Researcher: The target is liver fatty acid-binding protein from Sauria: MSFNGKFELQSHENFEPFMKALGLSEELIEKGKDIKSISDIVQNGKKFKVTVTTGSKVLTNEFTIGEEAMLESPTGEKVKAVVQMEGDNKLVTNLNKIKSITEINGDIVTNIMTLGDISYTRISKRIR

The starting design is a 90-residue minibinder: SEEEYEKAYESLFRFAFALFFIMQAIDYDDDDEELIRELRRIKSRLKRFRRELEKEDPSNKEIQIIKAEVEYLLSIVDELLEEVREKINQ

Computed backbone of the complex, before any changes:
């Protein structure tokens, strides 16, 4: 199974309840449902380069399965992590206390981020 | 206690995610005043959280880590506020 491709964010789950708990305005929360991002994944064996672009913001991370890497969080914090692969289609890692699972099934990539009782899911579709 | 630290880490995650979301919204949302208001609310909440952490034992390693994360997130809020203000001036 290859993660290679470009994927566009199509939908997300648990977004609204999570953001309401932070007290963000209903207007901003509603606008956020329409934000698009593009994930460009380059996989060569166990080596990955993942670039996520949202508007003018670009986040790039490189890692090798099973090896410690310094990953940049969405807020720019550098975090030591080891990304493991389960089967041939699931990337699993812990970014400090946050568990991240990324699974590919055909043209669909799903990423679930979990901390305790809170989670957030992003669902993306291959566009290239 | 472990329970208290877990709640603190949950708060940090919620703050980080809110800021990540606003980072994405800056190029998408035409209402810059709304973005500034939201950032100021987050900054106020982070400052309140920092004040509560100052009441804890300064030699506690978990508290030191949490304080460092709060300071980092406050710096991100200030960067985003500057970015939105520059956008208005464009």
């Amino acid at each position: 199974m290859s993660f290679n491709g470009k994927f566009e964010l199509q939908s997300h789950e648990n977004f609204e309840p999570f953001m309401k708990a932070l007290g963000l305005s209903e207007e901003l929360i509603e606008k956020g449902k329409d934000i698009k991002s593009i994930s460009d994944i380059v996989q060569n064996g166990k080596k990955f380069k993942v670039t996520v672009t949202t508007g003018s913001k670009v986040l790039t991370n490189e890692f090798t399965i099973g090896e410690e890497a310094m990953l940049e969080s969405p807020t720019g914090e550098k975090v030591k992590a080891v990304v493991q692969m389960e089967g041939d289609n699931k990337l699993v890692t812990n970014l400090n206390k946050i568990k991240s699972i990324t699974e590919i099934n055909g043209d669909i990539v799903t990423n679930i981020m979990t901390l305790g009782d809170i989670s957030y899911t992003r669902i993306s579709k291959r566009i290239r | 206690s472990e329970e208290e630290y877990e709640k603190a880490y949950e708060s940090l995650f919620r703050f980080a995610f809110a800021l990540f979301f606003i980072m994405q919204a800056i190029d998408y949302d035409d209402d810059d005043e709304e973005l500034i208001r939201e950032l100021r609310r987050i900054k106020s909440r982070l400052k309140r959280f920092r004040r509560e952490l100052e009441k804890e034992d300064p030699s506690n390693k978990e508290i030191q880590i949490i304080k460092a994360e709060v300071e980092y997130l406050l710096s991100i809020v200030d960067e985003l506020l500057e970015e939105v203000r520059e956008k208005i001036n464009q």

What does the site look like?

Modeller: Binder helix 1 lies against a hydrophobic surface that includes target F18, L28, I35 and I118. Helix 2 meets the target's G23–S25 loop, and helix 3 reaches target T75 and E77. All structures and binding effects here are model predictions, so experiments might show otherwise.

Researcher: The first step combines E38→K and E69→A. Binder E38 hydrogen-bonds to target S25, while E69 sits near the like-charged target E77. How does predicted binding shift, if at all?

Modeller: Sharply downward, with no reliable pose. Lysine may disrupt the S25 bonds, but either replacement could be responsible. The start remains the reference.

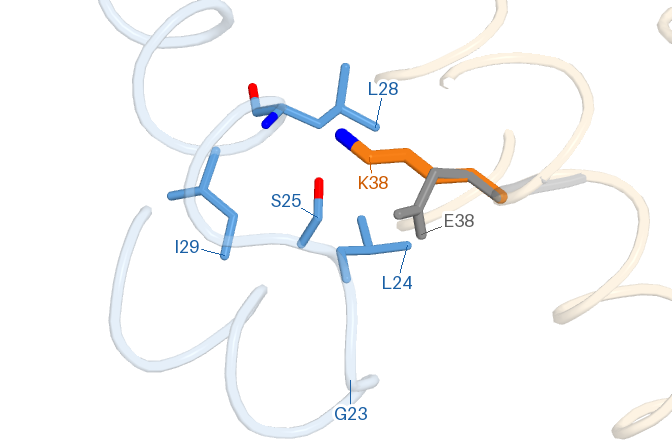
E38→K overlaid on the earlier pose near target L24, S25 and L28, with the old side chain gray, the new orange and target residues blue. Dashes in these pictures mark polar contacts in a single prediction; the text counts only contacts that most of the models share.

Researcher: Helix 1's Y28 rests against target I35. Does Y28→R enhance predicted binding?

Modeller: No, it reduces it, and the pose becomes uncertain. A flexible, charged arginine probably covers isoleucine less well than a ring does.

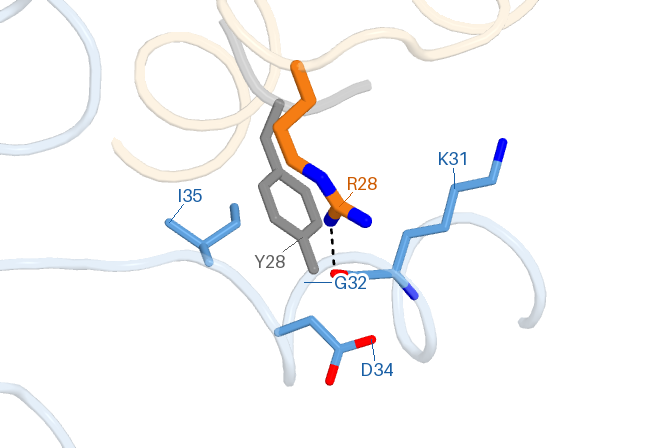
Y28→R near target K31, D34 and I35.

Researcher: Helix 1's F21 contacts target F15, M19, L28, G32 and I35. F21→A would impair predicted recognition. True?

Modeller: True, and no convincing pose emerges. Alanine likely leaves that hydrophobic pocket unfilled.

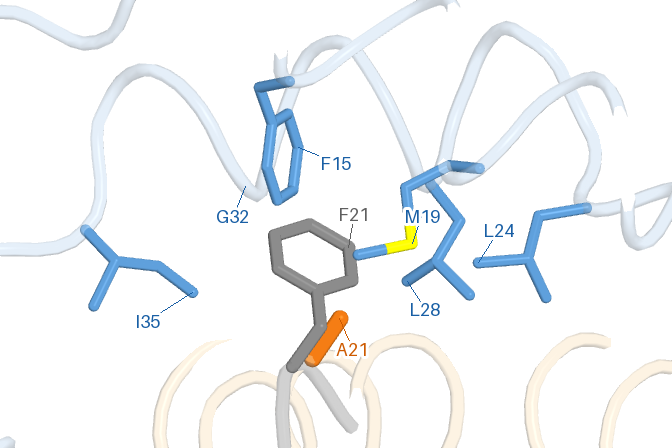
F21→A among target F15, M19, L28 and I35.

Researcher: Helix 1's I22 only grazes target L28. How does predicted binding shift with I22→L?

Modeller: Upward, giving a new reference. Leucine packs against target L24 and L28, perhaps because branching farther from the backbone fits better.

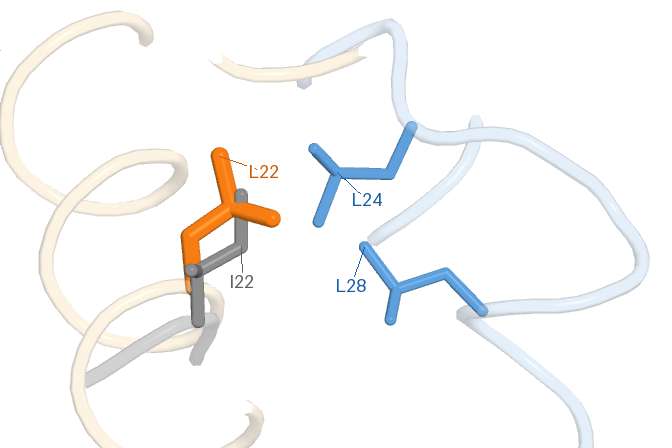
I22→L beside target L24 and L28.

Researcher: Binder F20 leans on target P74, and R45 bonds to target L22's backbone. Do F20→Q and R45→G enhance predicted binding?

Modeller: No, it is about unaltered, so the reference stays. Glutamine still meets P74, while glycine loses touch with the target. Neither the ring nor that bond appears essential.

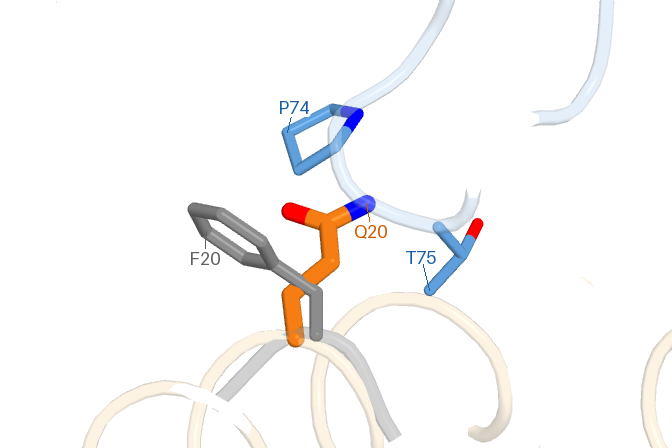
F20→Q beside target P74 and T75.

Researcher: Binder R41 bonds to target G23's backbone, and E83 forms a salt bridge with target K57. R41→A with E83→P would impair predicted recognition. True?

Modeller: True, severely, with no dependable pose. Neither new side chain can make those interactions, and proline may distort helix 3, but the effects can't be separated.

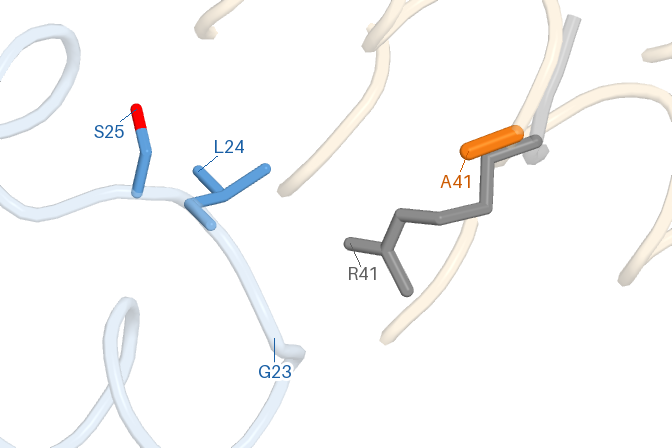
R41→A near target G23, L24 and S25.

Researcher: Helix 1's A25 hardly reaches target L28. Which way does A25→M move predicted binding?

Modeller: Upward, and this becomes the reference. Methionine contacts target L28, K31, G32 and I35, apparently filling space that alanine leaves open.

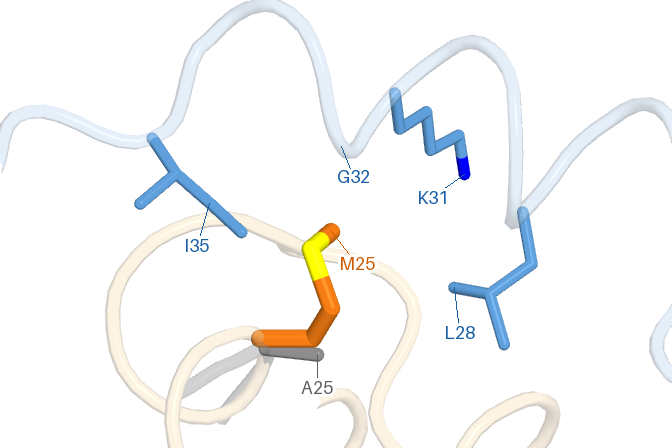
A25→M among target L28, K31, G32 and I35.

Researcher: Binder L22 now rests on target L24. Does reverting it, L22→I, enhance predicted binding?

Modeller: No, it reduces it. Isoleucine still meets L24, and helix 2 even gains hydrogen bonds, so the contacts don't explain the drop. Leucine stays, favored in both comparisons.

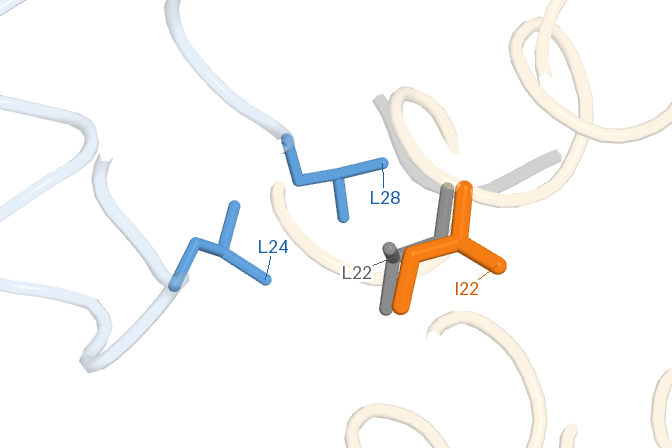
L22→I beside target L24 and L28.

Researcher: Binder E6 brushes target L115 and G116, while Y72 bonds to the backbone of target T75 and E77. E6→D with Y72→F would impair predicted recognition. True?

Modeller: True. Aspartate makes no lasting contact, and phenylalanine packs against T75 and E77 without bonding. The missing hydroxyl is a plausible cause, though it isn't isolated.

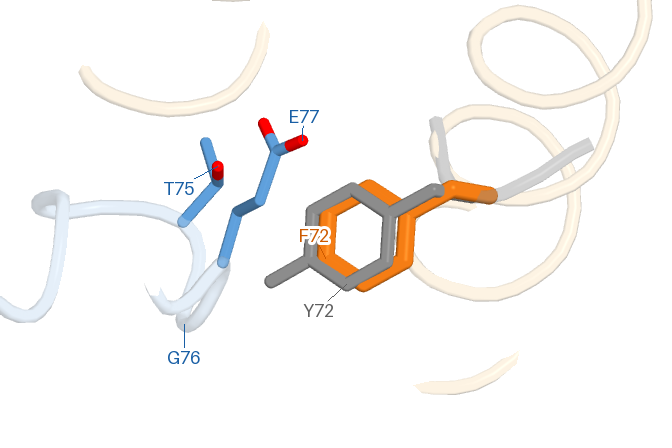
Y72→F near target T75, G76 and E77.

Researcher: Binder E6 still only skims target L115 and G116. Does E6→I shift predicted binding?

Modeller: Not appreciably, so it isn't kept. Isoleucine does pack against both, but this peripheral contact seems to add little.

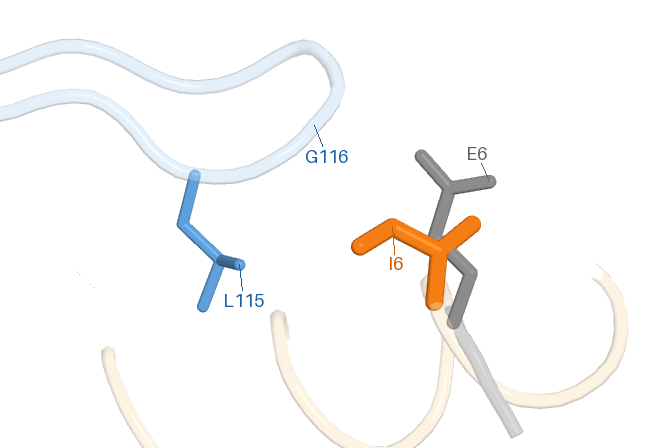
E6→I beside target L115 and G116.

Researcher: Binder F17 touches target F18, M113 and Y120, and E38 lies against target L24 and L28. Do F17→L and E38→N enhance predicted binding?

Modeller: Yes, and both join the reference. Leucine retains F18 and Y120. Asparagine keeps its packing and bonds to target S25's side chain and backbone. A short, neutral amide may suit that loop, though either replacement could supply the gain.

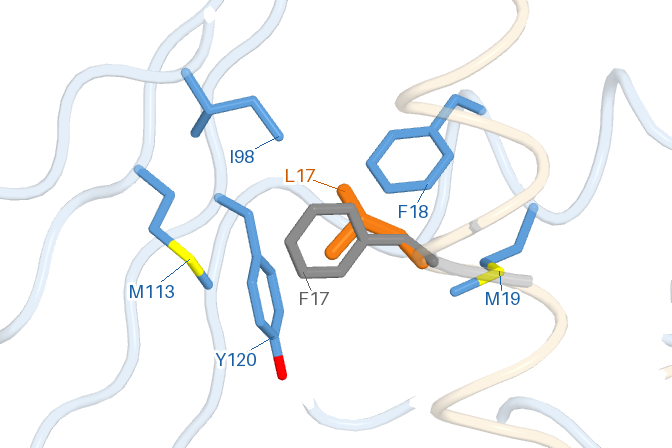
F17→L near target F18, M113 and Y120.

Researcher: Binder F13 contacts target I98, M113, T114, L115 and I118, while E33 has no stable partner. F13→S with E33→D would impair predicted recognition. True?

Modeller: Not true; it stays about steady, and the reference stands. Serine retains only I98 and L115, and aspartate stays out of contact. The contacts don't explain why losing the ring costs so little.

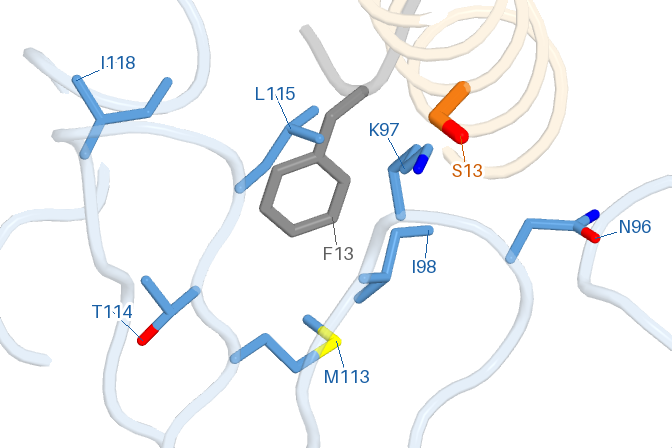
F13→S near target I98, M113, L115 and I118.

Researcher: Binder A16 grazes target T75. Binder E34 bonds to target S25 and L28 and pairs with K31, but sits near acidic E27. How does predicted binding shift with A16→V and E34→R?

Modeller: Hardly at all, so neither is kept. Valine still just brushes T75. Arginine packs against E27 and L28, and relief from repulsion may offset the lost bonds.

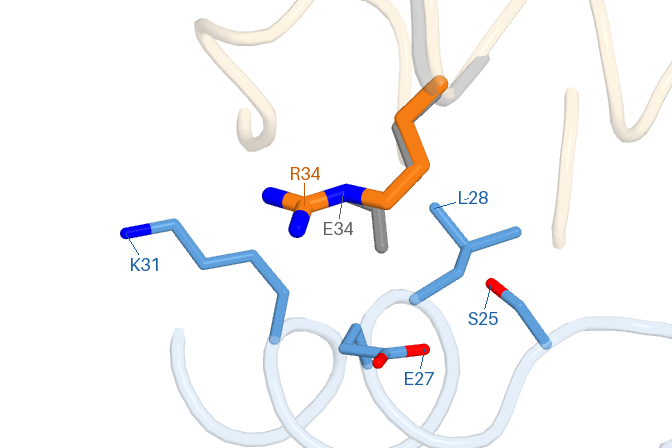
E34→R near target S25, E27, L28 and K31.

Researcher: Binder R14 lies against target F18 and I118, and Q24 against target I35 and T54. Do R14→K and Q24→I enhance predicted binding?

Modeller: Yes, and the reference takes both. Lysine adds target L22, and isoleucine adds target K57. Both may offer better nonpolar packing, but their shares are unknown.

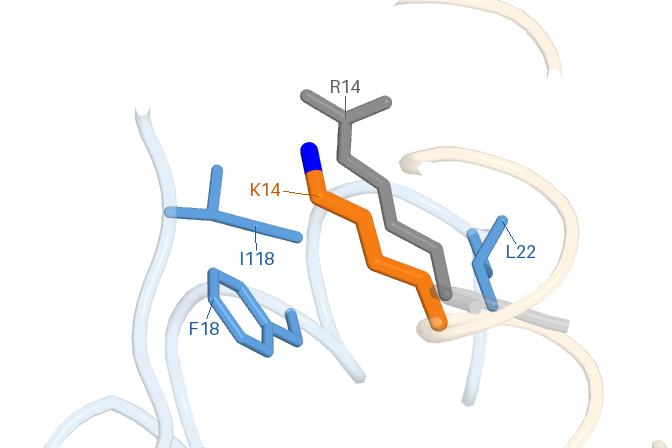
R14→K beside target F18, L22 and I118.

Researcher: Binder E69 sits near acidic target E77, and Y72 bonds to the backbone there and at T75. E69→R with Y72→F would impair predicted recognition. True?

Modeller: True, greatly, and no trustworthy pose remains. Removing repulsion doesn't rescue the pair. The earlier F72 variant holds its pose, which casts suspicion on arginine without isolating it.

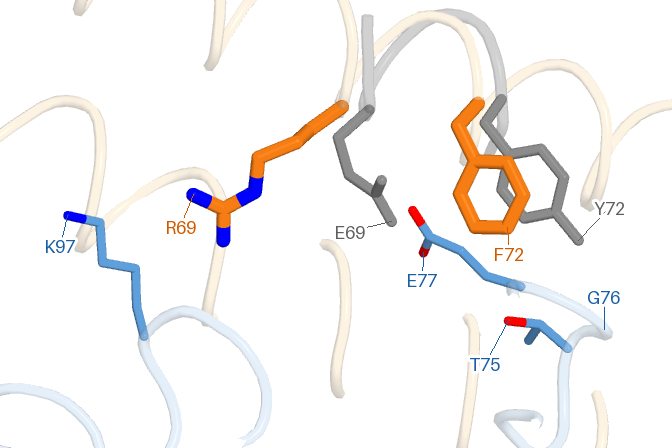
Y72→F and E69→R overlaid on the earlier pose near target T75, E77 and K97.

Researcher: Binder L19 scarcely meets target T75, while M25 contacts target L28, K31 and G32. How does predicted binding shift with L19→Y and M25→R?

Modeller: Steeply downward, with the pose unresolved. Arginine may put a positive charge into a snug spot beside K31, though the bulky tyrosine could also contribute.

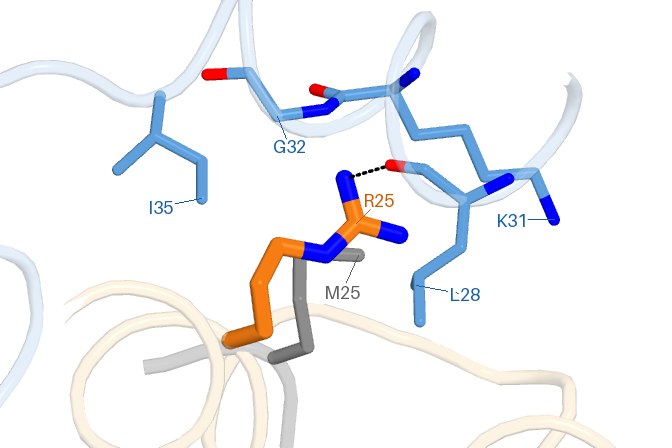
M25→R near target L28, K31 and G32.

Researcher: Binder E10 touches target L115 and I118 and bonds to D117's backbone, despite their like charges. Does E10→I enhance predicted binding?

Modeller: No, it is essentially unaltered, so the reference stays. Isoleucine keeps the packing, and losing both the bond and the repulsion may roughly balance out.

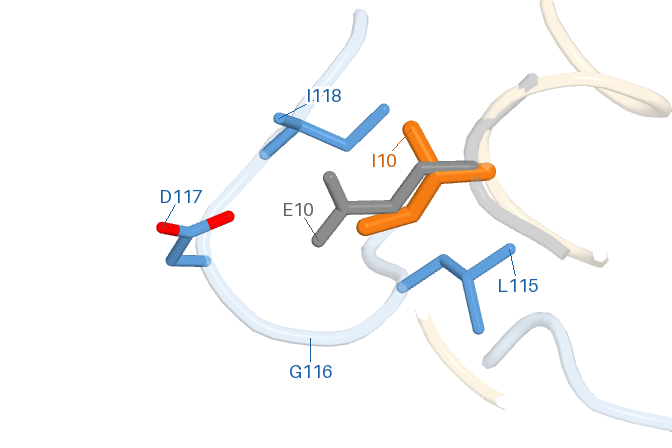
E10→I near target L115, D117 and I118.

Researcher: Which design is best overall?

Modeller: The one carrying R14→K, F17→L, I22→L, Q24→I, A25→M and E38→N. It is predicted to bind far better than the start, with a confident interface: SEEEYEKAYESLFKFALALFFLMIMIDYDDDDEELIRNLRRIKSRLKRFRRELEKEDPSNKEIQIIKAEVEYLLSIVDELLEEVREKINQ

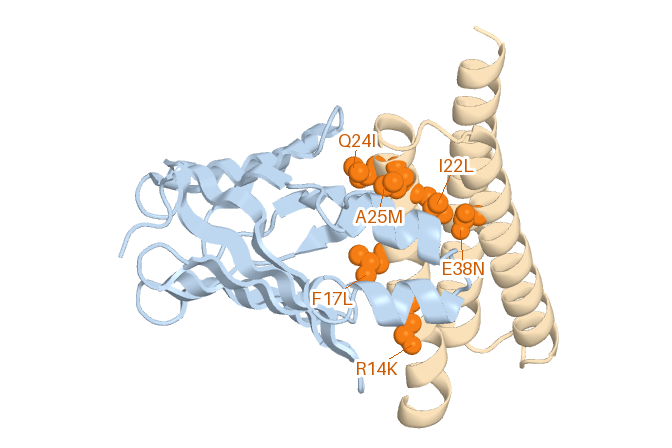
The final complex, with the target pale blue, the binder pale orange and side chains that differ from the start as orange spheres.

Researcher: What does this target want from a binder?

Modeller: The predictions favor a hydrophobic face on helix 1: a large ring at 21 for the pocket by target F15 and M19, leucine at 22 against target L24, methionine at 25 against target L28, and tyrosine at 28 over target I35. With support only from paired replacements, they also favor K14, L17 and I24, plus N38, R41 and Y72 bonding to the target's loops. Binder positions 6 and 10 accept isoleucine without gain, and 13, 20, 34 and 45 appear tolerant.

The predictions argue against alanine at 21, isoleucine at 22 and arginine at 28. Less certainly, they discourage positive charge at 25, 38 or 69, losing Y72's hydroxyl, and proline in helix 3.